# Mutating a nanobody against an XcyI family restriction endonuclease

The starting design is a nanobody (VHH) that rests CDR1, CDR2 and nearby framework against an XcyI family restriction endonuclease from Enterobacterales. Nothing was tested at the bench: all structures and effects on binding are computed predictions.

Target sequence: MRESAIEVNSATGRPFLIEFAPDPDIIIREEMEHQHYRNVVAIEVKSGTDVSNIHNRIGEAEKSHQKARQRGFTECWTVVNVGRLDMVKARSESPSTDRFYSLAALSLRAGDEYDDFRRRVLSLTAIPSAPLTKT

Starting nanobody: EVQLVESGGGLVQAGESLRLSCAASGSTSGINYRGWYRQPPGKQREGVAAILSDGSTYYAESVKGRFAISKANAKNTVYLQMNSLRPEDTAVYYCKVIRGSTSYWGQGTQVTVSS

Here is the predicted structure of the unmutated complex.
């Protein structure tokens, strides 16, 4: 497994790190003084398209989110790659998920769901309305 | 490896319709996302519509109700039906597919809508 990270500067001058790792899949953290970090968002991405398996994968995300909460992450998000998700069931399987997003909506980078995702990232990181830097 | 070829662009008058096609070839099994994007003159590329393997569709607000995305799985082809075209729909239209974790783009097809 290879880690990769994107560093983005906030309006306050503190860098934010967006890190790609196997558990959780994506994290956003703020770098504080002396390599101390504030954990902000933990994101689990369930990229499988099999609707019959999605609820098992949401249960896996719940376990990861519980660990992320213990590590001090304040927001836990689950990204799914199916279009027809039973939200009542999904919520019951992962009460630790603050937000569900569809991978297709995020990939399109348009529409209400993407706009909500973008707004929340910017709000939680205090980044001006500039594009995020990629690795 | 996936190759994408868009077709169906052209010059039309406002209010008219066009249908774009994007044919995929190569290693096409496992494609889970098919989308259309556009780049208006002097602007950044923006999303237009997407369709998933299960038939679910997503649209940019500016095209909702006027554009329809569809697919023909047997032909590995995704379509964009563009109705009630407006001059602001003028752009190069790009097809994108995602297979596994890899994105593939077509070369683009020009759509010009005159008033």
């Amino acid at each position: 497994m290879r880690e990769s990270a994107i560093e983005v500067n906030s309006a306050t001058g503190r860098p934010f790190l967006i890190e790609f790792a196997p558990d959780p899949d994506i994290i956003i953290r703020e770098e504080m003084e002396h390599q101390h970090y504030r954990n902000v968002v933990a994101i689990e991405v369930k990229s499988g398209t099999d609707v019959s398996n999605i609820h098992n994968r949401i249960g896996e995300a719940e376990k990861s989110h519980q660990k992320a909460r213990q590590r001090g992450f304040t927001e836990c998000w689950t990204v799914v790659n199916v279009g027809r998700l039973d939200m009542v069931k999904a919520r019951s399987e992962s009460p630790s998920t603050d937000r569900f997003y569809s991978l297709a909506a995020l990939s399109l980078r348009a529409g209400d769901e993407y706009d909500d995702f973008r707004r929340r990232v910017l709000s939680l990181t205090a980044i001006p309305s500039a594009p995020l830097t990629k690795t | 490896e996936v190759q994408l070829v868009e077709s169906g662009g052209g010059l039309v008058q406002a209010g008219e319709s066009l249908r774009l096609s994007c044919a995929a070839s190569g290693s096409t099994s496992g494609i889970n996302y098919r989308g259309w994007y556009r780049q208006p003159p002097g602007k950044q590329r923006e999303g237009v519509a997407a369709i998933l393997s299960d038939g679910s569709t997503y649209y940019a607000e500016s095209v909702k109700g006027r554009f329809a995305i569809s697919k023909a799985n047997a032909k590995n082809t995704v379509y964009l039906q563009m109705n009630s075209l407006r001059p602001e729909d003028t752009a190069v239209y790009y097809c994108k597919v995602i297979r596994g974790s890899t994105s593939y783009w077509g070369q683009g097809t020009q759509v010009t809508v005159s008033s």

Numbering is sequential along each chain, not by an antibody scheme, and all mutations are in the binder.

The binder's Tyr33, Tyr37, Ala50, Leu52 and Tyr58 gather around a target helix bearing Ala104, Ala105, Ser107 and Leu108. Alongside, binder Asp54 and Ser56 meet the target loop containing Gly83 and Arg84, while binder Asn32 reaches target Thr49.

## Step 1: Tyr33Leu, Leu52Tyr and Tyr58Glu

All three original residues touch target Ala104, and Tyr33 also hydrogen-bonds to the backbone of target Leu108. The predicted effect is strongly negative, and the variant has no reliable placement. A charged glutamate may suit this largely nonpolar patch poorly, though the three mutations cannot be separated.

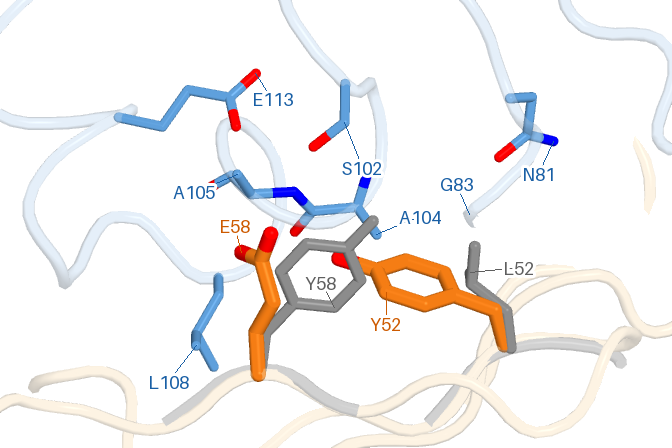
Tyr58Glu and Leu52Tyr overlaid on the starting pose near target Gly83, Ala104 and Leu108, with old side chains gray, new ones orange and target residues blue. Here and below, any dashes link polar atoms that lie close in one sampled model; some don't hold up in repeat predictions, and the text doesn't count them.

## Step 2: Asn32Asp, Gly55Ser and Tyr58Trp

Asn32 rests against target Thr49, Gly55 grazes target Arg84, and Tyr58 covers target Ser102, Ala104 and Ala105. Together the mutations have a large negative predicted effect, leaving the binding position uncertain. Tryptophan could be too bulky, but the added charge or lost glycine flexibility might equally be responsible.

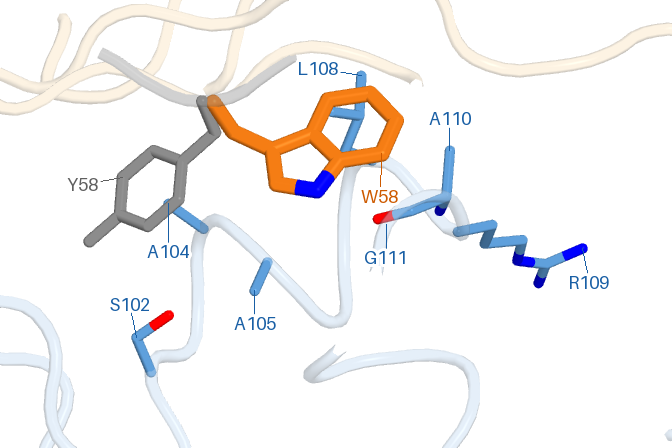
Tyr58Trp overlaid on the starting pose beside target Ala104, Ala105 and Leu108.

## Step 3: Asn32Arg

Asn32, the neighbor of target Thr49, now changes alone. The predicted effect is neutral, so the starting design remains the current lead. Arginine keeps the same contact, suggesting that it does not require asparagine.

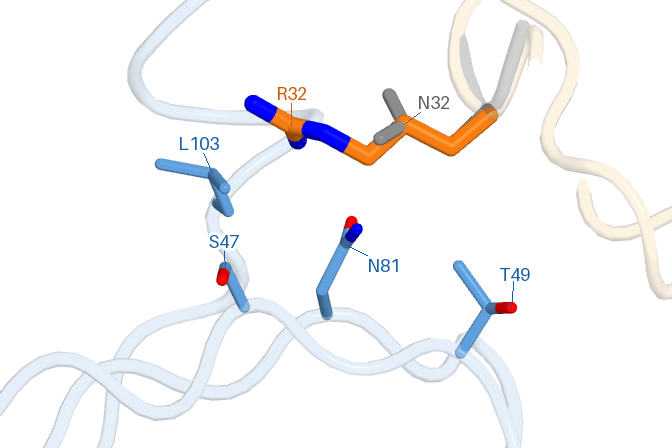
Asn32Arg beside target Ser47, Thr49 and Asn81.

## Step 4: Asp54Ala

Asp54 hydrogen-bonds to the backbone of target Gly83 and, through its own backbone, to target Arg84. Trimming it to alanine is strongly negative in the prediction, and no dependable complex emerges. The carboxylate probably anchors CDR2 to this loop, which a methyl group cannot do.

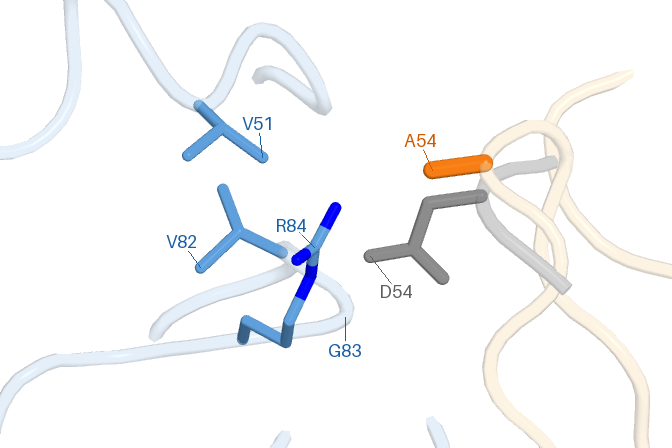
Asp54Ala near target Val51, Gly83 and Arg84.

## Step 5: Gly30Ser, Asn32Tyr, Tyr58Asn and Ser103Gly

Binder Gly30 and Ser103 have no consistent partners, whereas Asn32 meets target Thr49 and Tyr58 lies on the target helix. The predicted effect is negative by a wide margin, with the pose unresolved. Lost nonpolar surface at position 58 is one possible cause among several.

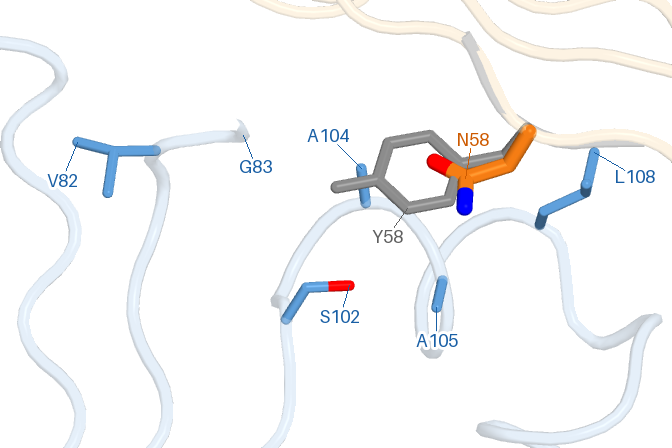
Tyr58Asn overlaid on the starting pose near target Ser102, Ala104 and Ala105.

## Step 6: Asn32Arg, Tyr33Phe and Leu52His

Asn32 touches target Thr49, and Leu52 touches target Ala104. Tyr33 lies against target Ala104 and Ser107 and bonds to the Leu108 backbone. The predicted effect is positive, and this variant becomes the current lead.

Phe33 gives up the hydrogen bond but packs against all three helix residues. His52 reaches target Thr49 and Asn81, hydrogen-bonding to the latter's side chain and backbone. Arg32 still touches target Thr49 and is neutral alone, so the gain likely involves one or both of the other mutations.

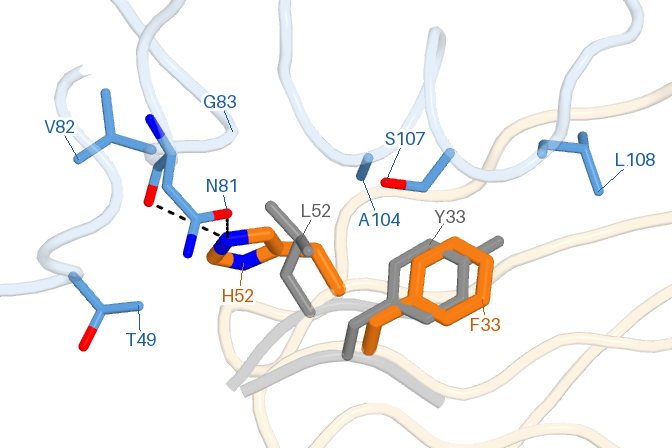
Leu52His and Tyr33Phe among target Thr49, Asn81, Ala104, Ser107 and Leu108.

## Step 7: Tyr58Leu

In the current lead, Tyr58 hydrogen-bonds to target Ser102 and covers target Ala104 and Ala105. Leucine has a positive predicted effect and is carried forward.

It keeps both alanine contacts without the hydrogen bond. Meanwhile Arg32 gains bonds to target Ser47 and Asn81, and His52 leaves target Asn81 for the Gly83 backbone. A smaller nonpolar side chain may fit the helix while letting neighboring loops settle differently.

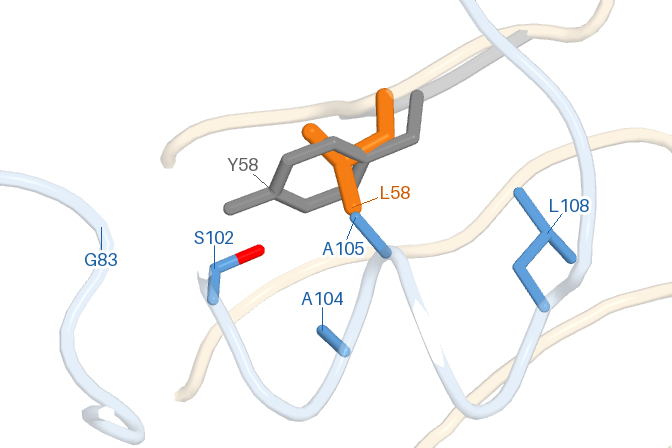
Tyr58Leu facing target Ser102, Ala104 and Ala105.

## Step 8: Leu58Ser

Leu58 sits on target Ala104 and Ala105. With serine, the predicted effect is sharply negative. Ser58 only brushes target Ala105 and Leu108, and Phe33 loses its Leu108 contact, although His52 gains a bond to target Ser102. Serine seems too short and polar to cover the patch.

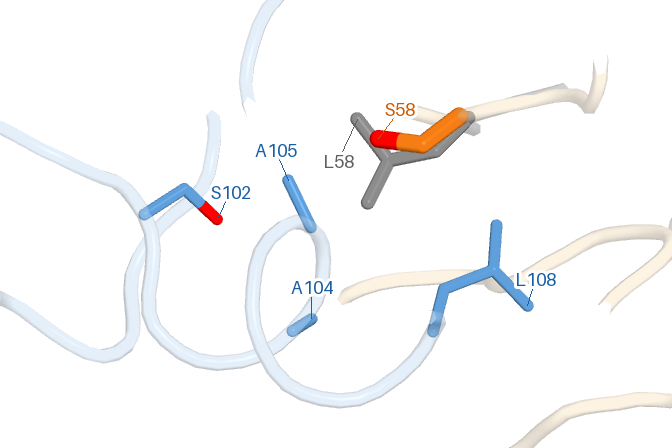
Leu58Ser beside target Ala104, Ala105 and Leu108.

## Step 9: Ala50Gly

Ala50 nestles against target Leu108. Removing its methyl group has a large negative predicted effect, and the nanobody cannot be placed with confidence. Glycine may leave a cavity or loosen the strand leading into CDR2.

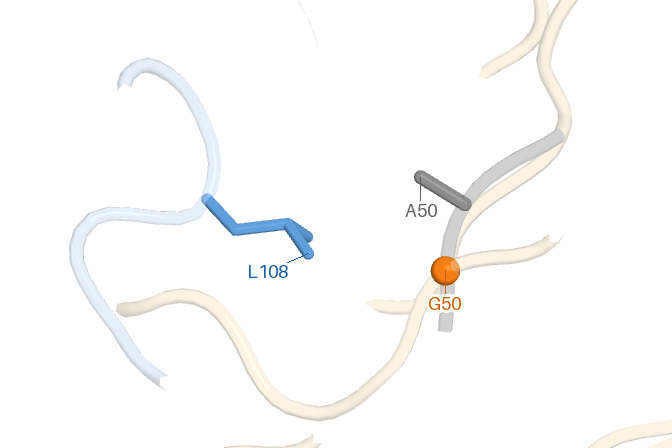
Ala50Gly opposite target Leu108.

## Step 10: Asp54Asn, Leu58Ala and Tyr59Gln

Asp54 bonds to the backbones of target Gly83 and Arg84, Leu58 covers the helix alanines, and Tyr59 skims target Gly111. The prediction is strongly negative and yields no trustworthy pose. Losing the carboxylate and shrinking position 58 are both plausible causes, echoing steps 4 and 8.

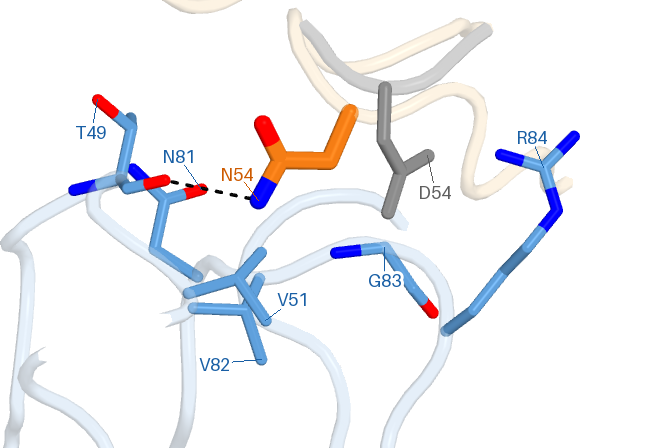
Asp54Asn near target Val51, Gly83 and Arg84.

## Step 11: Arg32Tyr, Phe33Ala, Ala50Thr and Ile98Leu

Arg32 bonds to target Ser47 and Asn81, Phe33 and Ala50 share target Leu108, and Ile98 just reaches target Ser107. A large negative effect is predicted, without a clear binding arrangement. Removing the ring could uncover the helix, while threonine could crowd it.

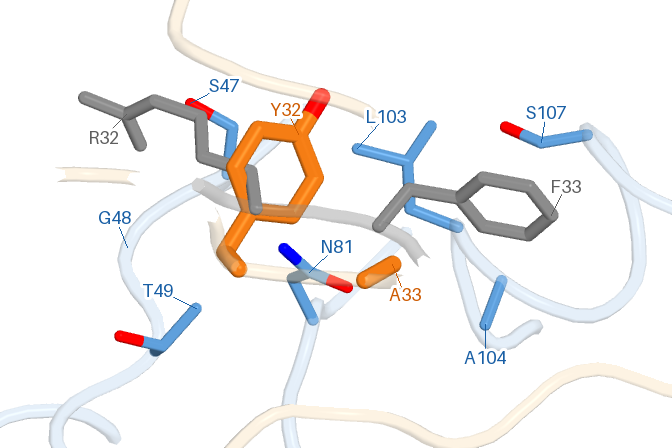
Arg32Tyr and Phe33Ala overlaid on the current lead's pose near target Ser47, Asn81, Ala104 and Ser107.

## Step 12: Ser53Asn, Ser56Arg, Leu58Ile and Thr102Ser

Ser53 touches target Thr49, Ser56 touches target Gly83, and Leu58 meets target Ala104 and Ala105. Binder Thr102 makes no lasting contact. The combined predicted effect is positive, and all four mutations enter the current lead.

Asn53 adds a hydrogen bond to target Thr49, Arg56 adds one to the target's Gly83 backbone, and Ile58 extends its packing to target Leu108. Binder Ser102 stays unengaged. His52 trades its bond to target Gly83 for one to target Ser102, and Arg32 loses its bond to target Ser47. Longer polar side chains and broader helix coverage may both help, but no mutation earns individual credit.

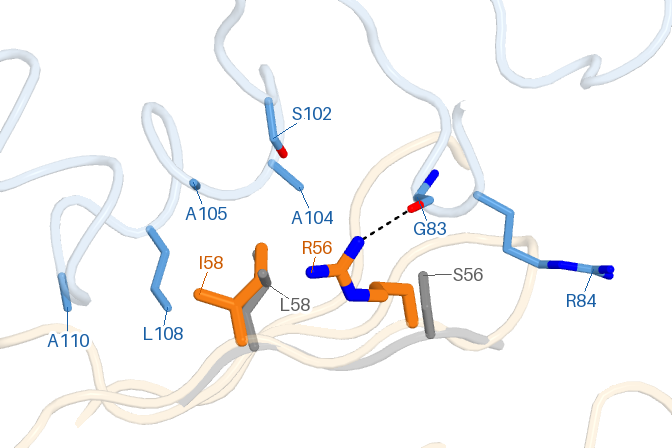
Leu58Ile and Ser56Arg against target Gly83, Ala104, Ala105 and Leu108.

## Step 13: Phe33Thr

Phe33 spans target Ala104, Ser107 and Leu108. Threonine's predicted effect is strongly negative, and the contacts become too uncertain to read. A small polar side chain probably cannot replace the ring's broad face.

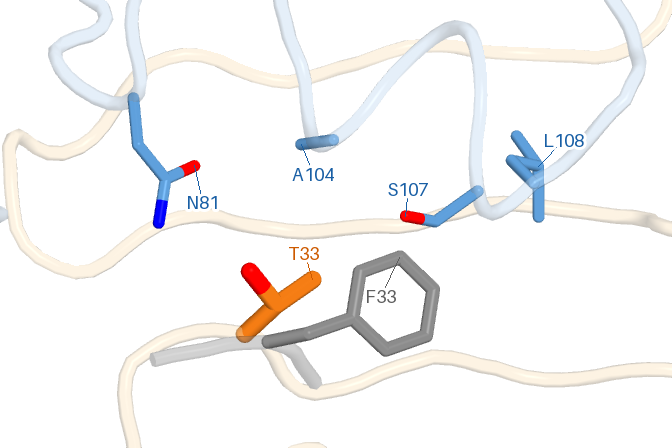
Phe33Thr overlaid on the current lead's pose beside target Ala104, Ser107 and Leu108.

## Step 14: Asn53Asp, Arg56Ile, Ile58Leu and Tyr59Phe

Asn53 and Arg56 bond to target Thr49 and Gly83 respectively, Ile58 covers the helix, and Tyr59 grazes target Gly111. The predicted effect is large and negative, with no credible placement. Since Leu58 serves well in step 7, suspicion falls on the others, particularly as isoleucine at 56 cannot form a side-chain hydrogen bond.

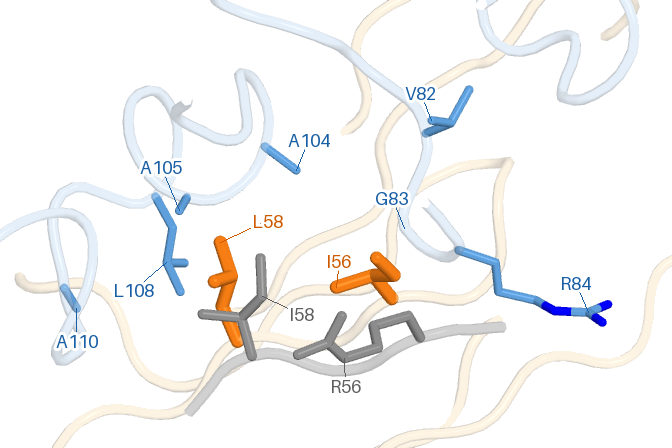
Ile58Leu and Arg56Ile overlaid on the current lead's pose near target Gly83, Ala104 and Leu108.

## Step 15: His52Ala

His52 fits against target Val82, Gly83 and Ala104 and bonds to target Ser102. For alanine, the predicted effect is heavily negative. Ala52 holds no steady contact, Arg32 loses its bond to target Asn81, and Asn53 leaves target Thr49. Histidine appears to bridge loop and helix while keeping its neighbors in position.

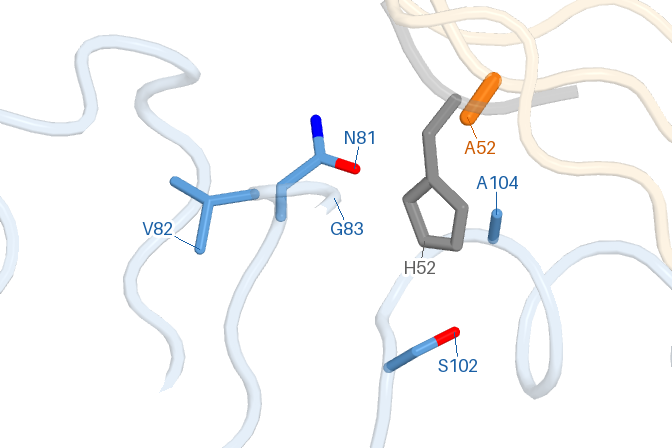
His52Ala among target Val82, Gly83, Ser102 and Ala104.

## Step 16: Arg32Asn, Phe33Met, Asp54Glu and Tyr59Gly

Arg32's backbone bonds to target Asn81, Phe33 covers the helix, Asp54 holds target Gly83 and Arg84, and Tyr59 brushes target Gly111. The predicted effect comes out strongly negative, and the pose is in doubt. Glutamate may be too long for the loop or methionine too flexible for the helix, but neither is tested alone.

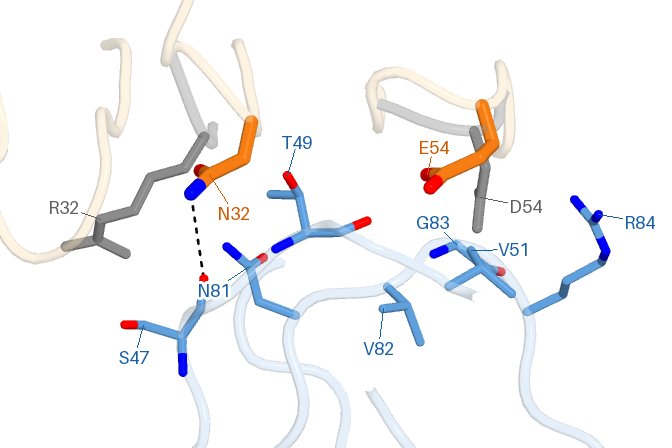
Asp54Glu and Arg32Asn near target Thr49, Asn81, Gly83 and Arg84.

## The resulting design

The best design is that of step 12, carrying Asn32Arg, Tyr33Phe, Leu52His, Ser53Asn, Ser56Arg, Tyr58Ile and Thr102Ser. Relative to the start, their predicted effect is strongly positive, though confidence in the modelled interface is only moderate.

Final nanobody: EVQLVESGGGLVQAGESLRLSCAASGSTSGIRFRGWYRQPPGKQREGVAAIHNDGRTIYAESVKGRFAISKANAKNTVYLQMNSLRPEDTAVYYCKVIRGSSSYWGQGTQVTVSS

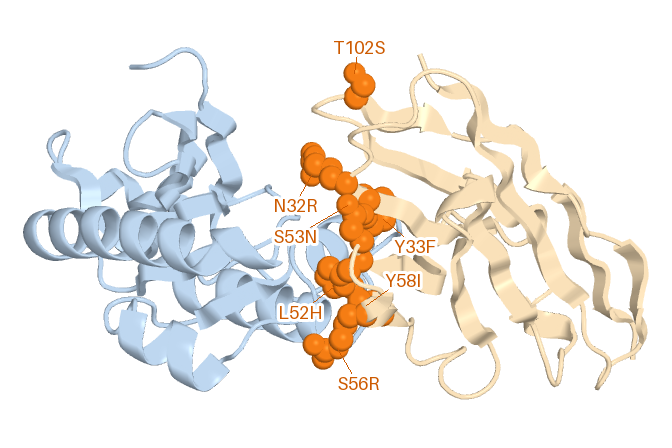
The final complex, with the target pale blue, the binder pale orange and side chains that differ from the start as orange spheres.

## What this target wants from a binder

The predictions favor nonpolar cover for the target helix from Ala104 to Leu108: an aromatic ring at binder position 33, alanine at 50, and leucine or isoleucine at 58. Binder Tyr37 also contacts this helix but is never varied.

Along the target loops, they favor well-placed polar groups, above all binder His52 and Asp54. Binder Asn53 and Arg56 add hydrogen bonds, although their support comes only from combined mutations. Position 32 accepts asparagine or arginine in the starting design. Modelled salt bridges from binder Glu46 to target Lys134 and binder Lys64 to target Asp112 remain unprobed.

The clearest thing to avoid is shrinking the central side chains. Threonine at 33, glycine at 50, alanine at 52 or 54, and serine at 58 each have a large negative predicted effect on their own.